The target was the UPF0225 protein FHR72_001602 from Actinomycetes.

Target sequence: MRSNEVCPCGSGTAFGACCLPLHLGERHAASAEQLMRSRYSAYVVGDSAYVWRTWHPRTRPAEVNDLEVTWRRLEILDRVAGQAGDDVGEVEFRAHHRVGVLHERSRFEMRAGRWFYVDGDLLD

Starting binder: QSLSRYLEERADILGEMLEAAERRGDRAAARRTRRAIRRVIRLLWVAQTPLSPEEQERILRALQRQ

Every structure and every judgment about binding here came from prediction, and none was measured.

The first variant combined I41V, P50T and Q56N, and its computed binding went up sharply. In the binder's second helix, Val41 lay against target Trp71, His97, Gly100 and Leu102, just as the larger isoleucine had. Thr50 gave up the proline's contacts with target Pro61, Glu63 and Val64. Asn56, in the third helix, made a new hydrogen bond to target Asn65, as did the backbone of binder Ala47, while binder Ser4 took over from Ser2 in bonding to target Glu68. A better hold on this target loop may explain the gain, though no replacement was tested alone. This variant became the working design.

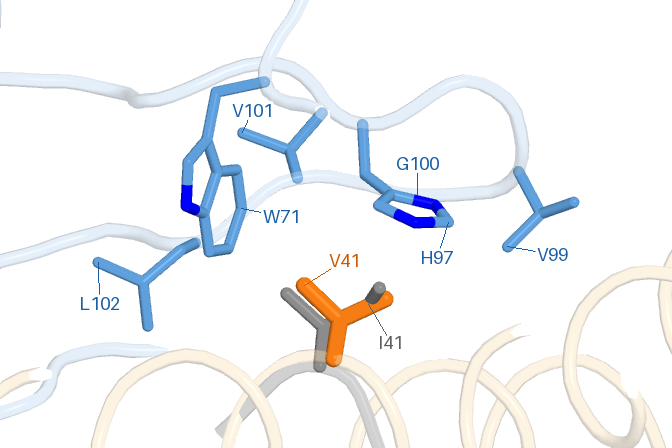
I41V is shown with the old side chain in gray, the new one in orange, and target residues including Trp71, His97 and Leu102 in blue. Only one of the repeated predictions is pictured each time, with dashes for its possible hydrogen bonds; the text goes by what most predictions agree on, which may be fewer bonds.

T33V with L44F was computed to be strongly unfavorable. Both sites lay in the second helix, where position 33 made no lasting contact. Phe44 touched target Val69 and His97 as leucine had, but binder Gln48 lost its hydrogen bonds to the backbone of target Tyr43 and Leu67. The bulkier ring may have nudged the helix out of place. The working design stayed as it was.

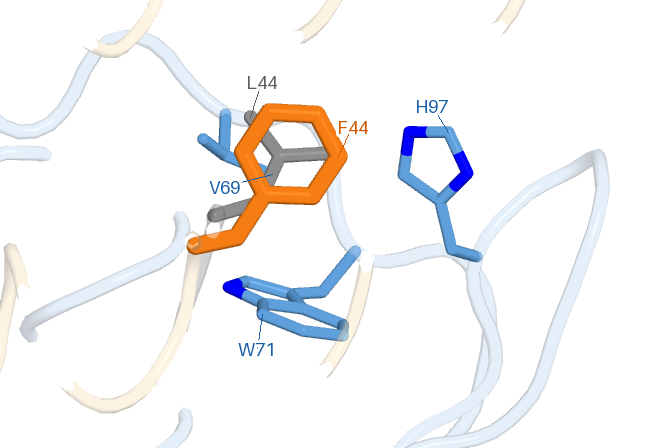
L44F is shown beside target Val69, Trp71 and His97.

I13E and T50W made the binder more likely to bind, by the model. Position 13, in the first helix, had no stable partner on the target before or after. At the end of the second helix, Trp50 reached target Trp55, where threonine had held nothing. Contact between two large aromatic rings can bury considerable surface, making this the likelier source of the gain, although Glu13 could have helped indirectly. Both replacements were carried forward.

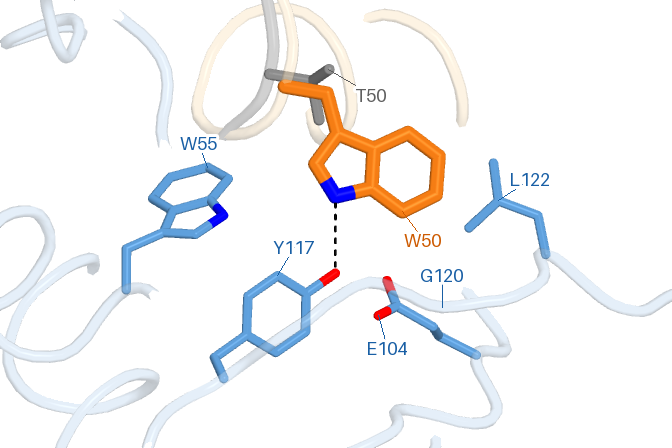
T50W is shown with target Trp55, Glu104, Tyr117, Gly120 and Leu122.

Computed binding fell steeply with E8S, R42N and A47S. In the first helix, Glu8 had hydrogen-bonded to target His97 and the backbone of Thr70 and formed a salt bridge with Arg98; the short, neutral serine only grazed Arg98. In the second helix, Asn42 still rested on target Leu122 but lost the arginine's salt bridge to Asp124, which binder Arg38 picked up. Ser47 kept the backbone bond to target Asn65. Removing the charged side chains probably caused the loss, and the variant was dropped.

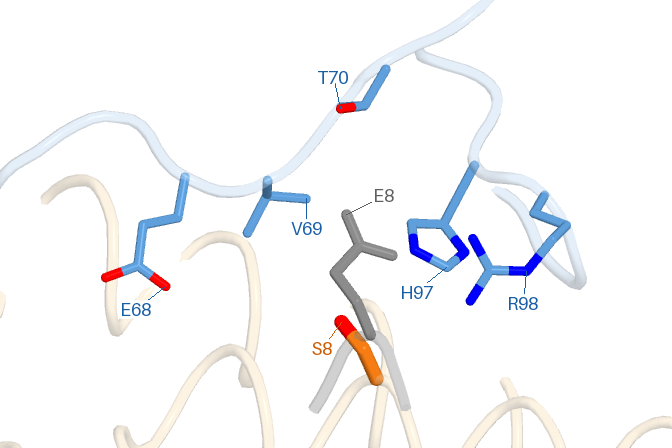
E8S is shown near target Thr70, His97 and Arg98.

A variant carrying S4M, A11M and T49Y was much less likely to bind, by the model. Met4 traded serine's contacts with target Leu67 and Glu68 for Asn65 and Val69, Met11 settled against target His97 and Val99, and Tyr49 added target Trp55 to the threonine's contact with Tyr43. Meanwhile, binder Glu8 lost its salt bridge and backbone hydrogen bond to target Arg98. The added packing apparently could not make up for the disturbed polar contacts, and none of it was kept.

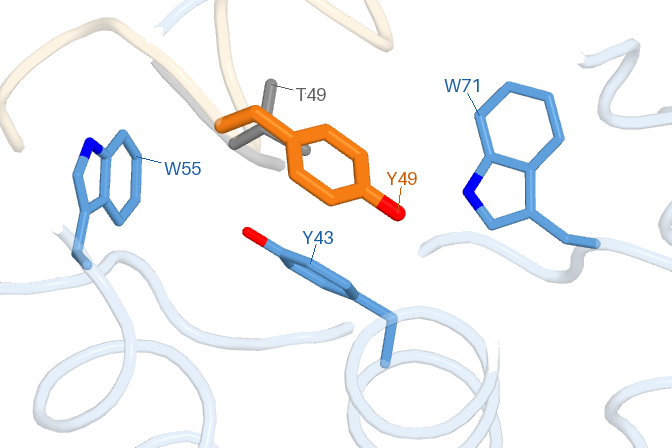
T49Y is shown with target Tyr43, Trp55 and Trp71.

R32A, A47V and T49M were together computed to be highly unfavorable and were discarded. Position 32 held no target residue, and Val47 preserved the backbone bond to target Asn65. Met49 extended beyond target Tyr43 to Trp55 and Tyr117, yet binder Gln48 lost its bond to the Tyr43 backbone, and binder Ser4 let go of target Leu67 and Glu68. Extra bulk on either side of Gln48 may have altered how the helix sat.

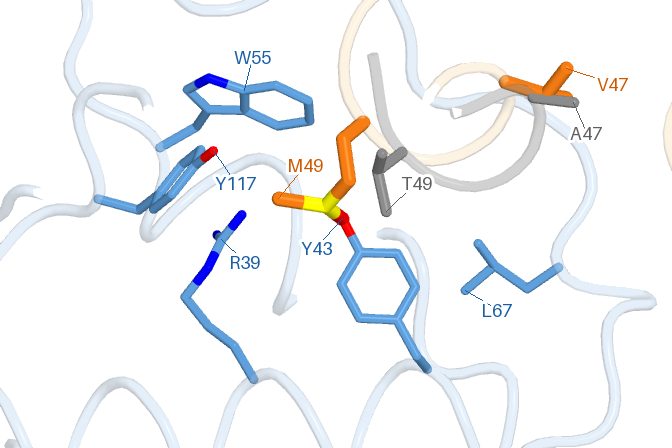
T49M and A47V are shown among target Tyr43, Trp55, Leu67 and Tyr117.

With T49F and W50Y, computed binding again went far down. Phe49 touched target Tyr43 and Trp55, while Tyr50 kept the Trp55 contact and hydrogen-bonded to target Tyr117. However, binder Gln48 lost its bonds to the backbone of target Tyr43 and Leu67. The result fitted the idea that a large residue at binder position 49 was costly, though the smaller ring at 50 may also have mattered. The working design retained Thr49 and Trp50.

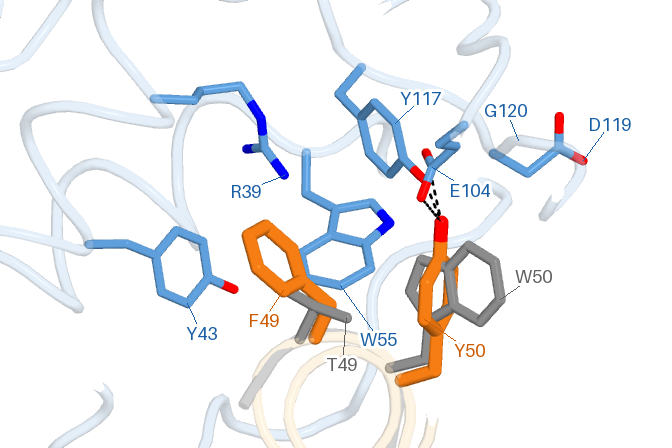
W50Y and T49F are shown with target Tyr43, Trp55, Glu104 and Tyr117.

E8D paired with R42N lowered computed binding and was not adopted. Asp8 kept the hydrogen bond to target His97 and the salt bridge to Arg98 but, being a carbon shorter, no longer bonded to the Thr70 backbone. Asn42 again lacked the salt bridge to target Asp124. The loss was milder than when R42N came with E8S and A47S, which suggested that a negative charge at binder position 8 preserved part of the interaction.

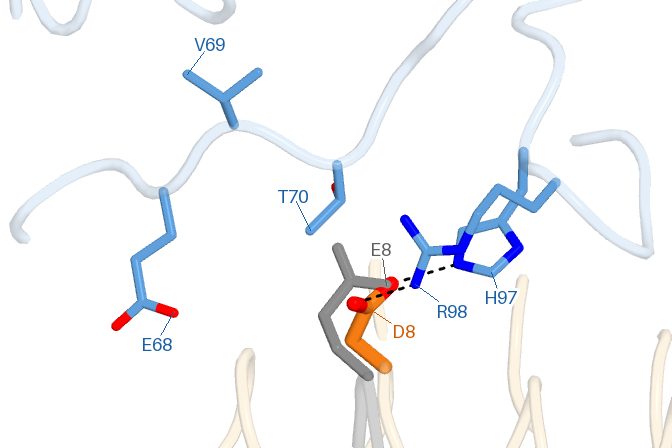
E8D is shown beside target Thr70, His97 and Arg98.

E8W and A11L left the binder far less likely to bind, by the model, and were rejected. The variant could not be placed reliably on the target, so there were no new contacts to interpret. Tryptophan removed the carboxylate that had paired with target Arg98, and leucine added bulk where Ala11 had just brushed target His97 and Val99. Either could have unseated the first helix.

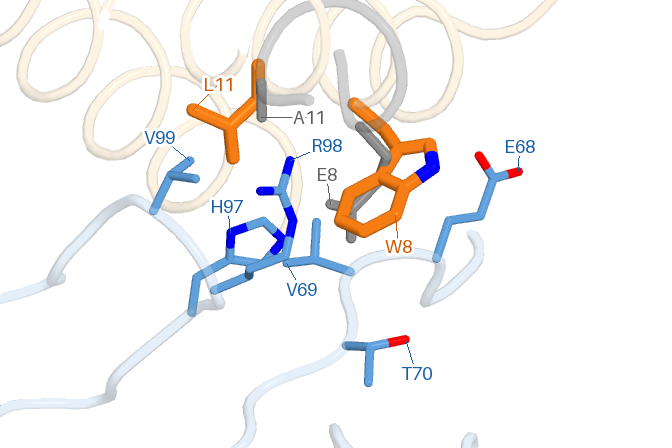
E8W and A11L are shown with target Thr70, His97, Arg98 and Val99.

The combination of D12Q and G15P was computed to be very unfavorable, and it too gave no trustworthy arrangement of the complex. Binder Asp12 had shared target Arg98 with binder Glu8, through a salt bridge that neutral glutamine cannot form. Gly15 had only skimmed target Val99, but proline within a helix lacks the backbone hydrogen needed to continue it. Lost charge and a distorted first helix were both plausible causes, and neither replacement stayed.

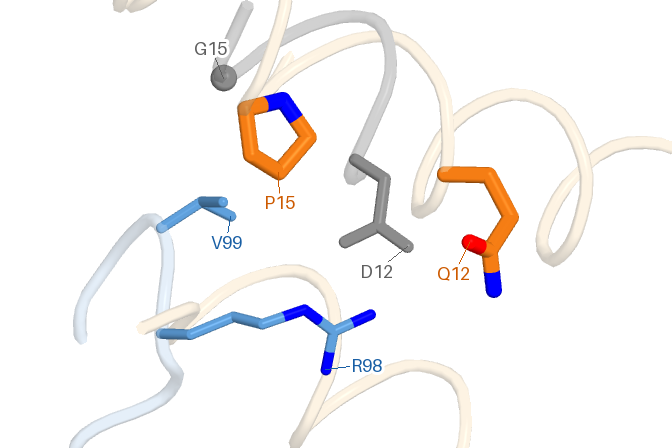
D12Q and G15P are shown near target Arg98 and Val99, with the variant laid onto the earlier design's pose.

Computed binding dropped a long way with R42T, A47G and N56V. Thr42 lost the salt bridge to target Asp124 and scarcely reached Leu122. Neither Gly47 nor Val56 held target Asn65: valine has no side-chain group for hydrogen bonding, and glycine may have loosened the helix. Because separate parts of the interface suffered together, no single replacement could be blamed. The working design was unchanged.

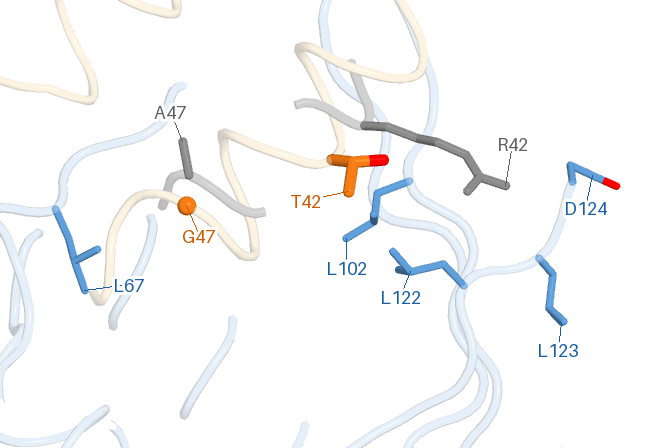
R42T and A47G are shown with target Leu67, Leu102, Leu122 and Asp124.

The model rated a variant with Q48L, T49L and S52N as much less likely to bind. The amide of binder Gln48 had hydrogen-bonded to target Trp71 and the backbone of Tyr43 and Leu67. Leucine could do none of this and made only a backbone bond to target Asn65. Leu49 moved from target Tyr43 to Trp55, and Asn52, in the binder's loop, found no steady partner. The binder seemed to have shifted without its polar anchor, and the variant was set aside.

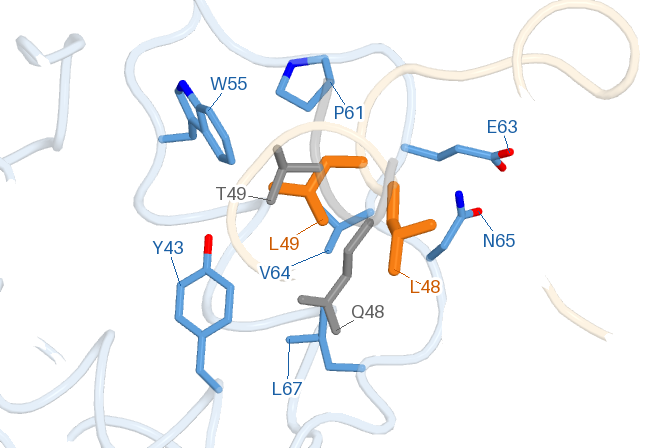
Q48L and T49L are shown near target Tyr43, Trp55, Asn65 and Leu67, with the old binder laid onto the new pose.

E8N with L51M sent computed binding sharply down and was not retained. In the loop after the second helix, Met51 bonded to target Asn65 through its backbone, just as leucine had. Asn8 exchanged the whole network with target Thr70, His97 and Arg98 for a bond to the Glu68 backbone, and binder Gln48 lost its bonds to the target backbone. Position 8 was therefore the more probable cause.

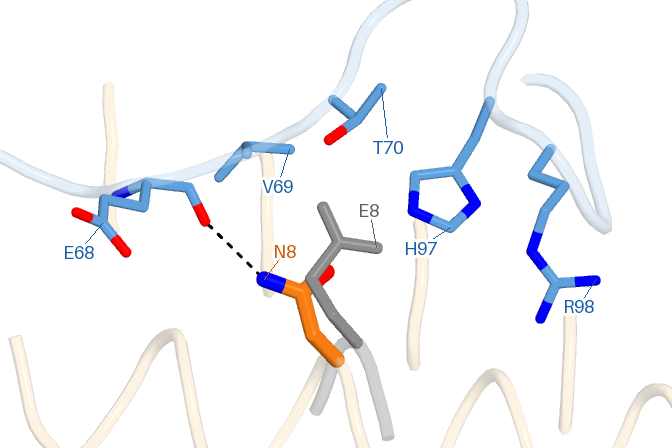
E8N is shown with target Glu68, Thr70, His97 and Arg98.

E8Q together with L44F was computed to be severely unfavorable, with no dependable placement of the binder. Glutamine has the reach of glutamate but no charge to offer target Arg98. Since Phe44 had already appeared in another poor variant, this result could not isolate the value of that charge. Glu8 and Leu44 remained in the working design.

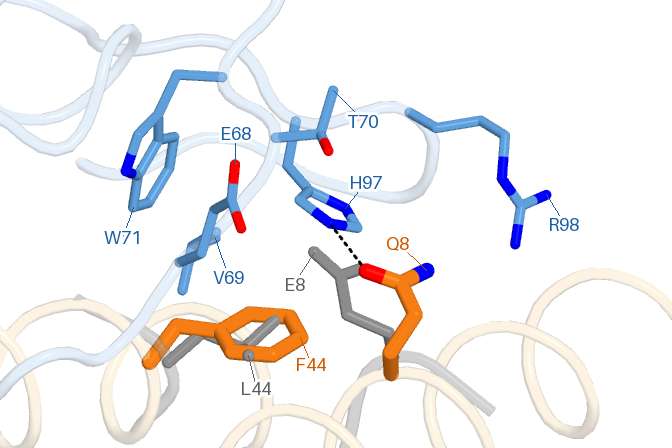
E8Q and L44F are shown among target Val69, Trp71, His97 and Arg98.

S4H and Q48F made binding far less likely, by the model, and were left behind. Ser4 had nestled against target Leu67 and bonded to the Glu68 backbone, whereas histidine only brushed Glu68 and Thr70. Phe48 touched target Leu67 but supplied none of the glutamine's hydrogen bonds. As with leucine earlier, a hydrophobic side chain appeared ill suited to a site lined with polar backbone groups.

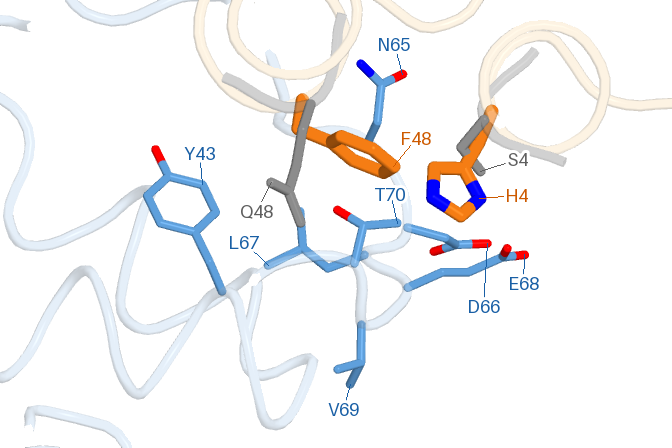
Q48F and S4H are shown with target Tyr43, Leu67, Glu68 and Thr70.

A11R and R42E produced a large fall in computed binding and were also dropped. The predicted complex was too uncertain for its contacts to be read. Charge repulsion was a reasonable guess: Glu42 put an acid where arginine had paired with target Asp124, and Arg11 put a long, positive side chain near the target segment carrying Arg98.

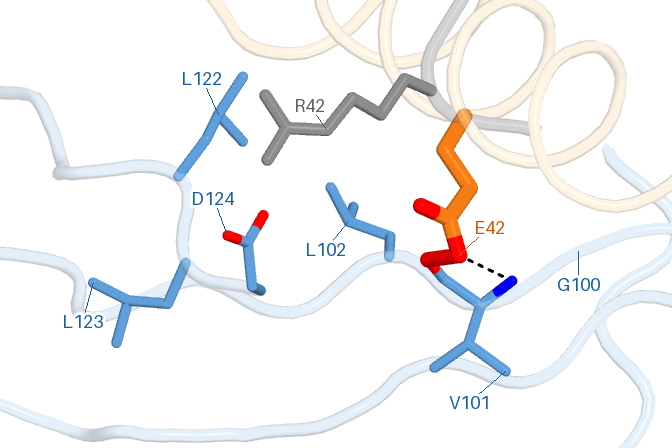
R42E is shown beside target Leu102, Leu122 and Asp124.

E54A and Q64L were computed to be favorable, and both entered the working design. These positions lay in the third helix and made no lasting contact with the target before or after, so the contacts did not explain the gain. Alanine and leucine both suit helices and may have steadied the binder's own fold.

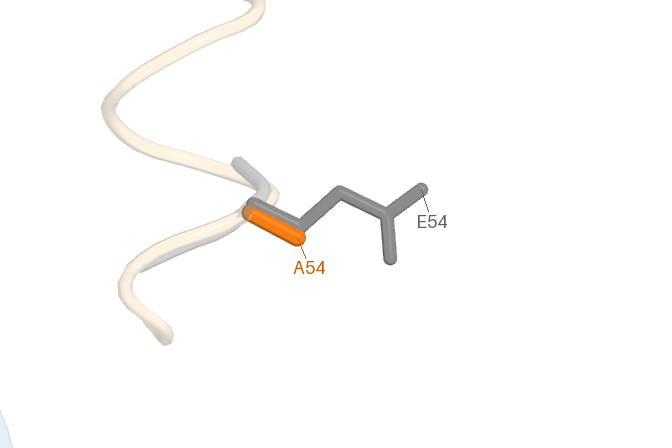
E54A is shown with no target residue close enough to be drawn.

That variant was the best overall and was much more likely to bind than the starting binder, by the model. It carried I13E, I41V, P50W (by way of threonine), E54A, Q56N and Q64L, and its interface was predicted with confidence.

Final binder: QSLSRYLEERADELGEMLEAAERRGDRAAARRTRRAIRRVVRLLWVAQTWLSPAENERILRALLRQ

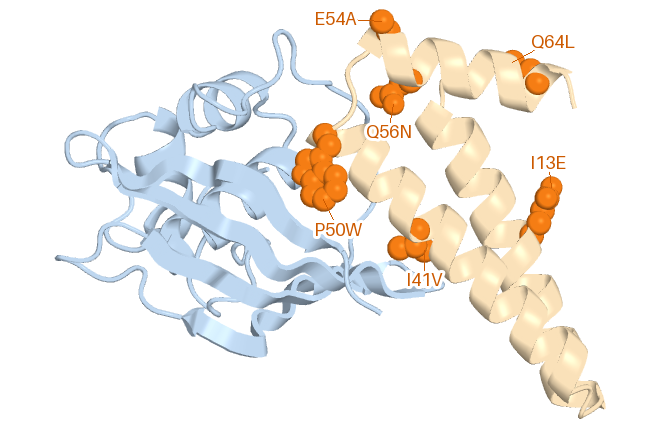
The whole final complex is shown with the target in pale blue, the binder in pale orange, and side chains that differ from the start as orange spheres.

The predictions favored a hydrophobic center surrounded by well-matched polar groups, although replacements always came in combination, so each preference remained an inference. At the center, binder Val41, Leu44 and Trp45 covered target Val69, Trp71, Phe93, His97 and Leu102, with moderate aliphatic side chains favored at 41 and 44. Beside them, the model preferred glutamine at binder position 48 to bond with target Trp71 and the Leu67 backbone, a small threonine at 49, and tryptophan at 50 against target Trp55 and Tyr117.

Around that center, the predictions favored binder Glu8 and Asp12 facing target Arg98, with glutamate offering both the charge and the reach to engage His97 and Thr70 as well. Binder Arg38 and Arg42 complemented target Asp124. Small polar residues, binder Ser4 and Asn56, held the target loop from Asn65 to Glu68, helped by the backbone of binder Ala47 and Leu51.

The model disfavored variants that removed the charge at binder position 8, 12 or 42, made 48 hydrophobic, enlarged 4, 11, 44, 47 or 49, or put proline in the first helix. Added packing did not raise computed binding when it came at the expense of the polar networks around binder Glu8 and Gln48.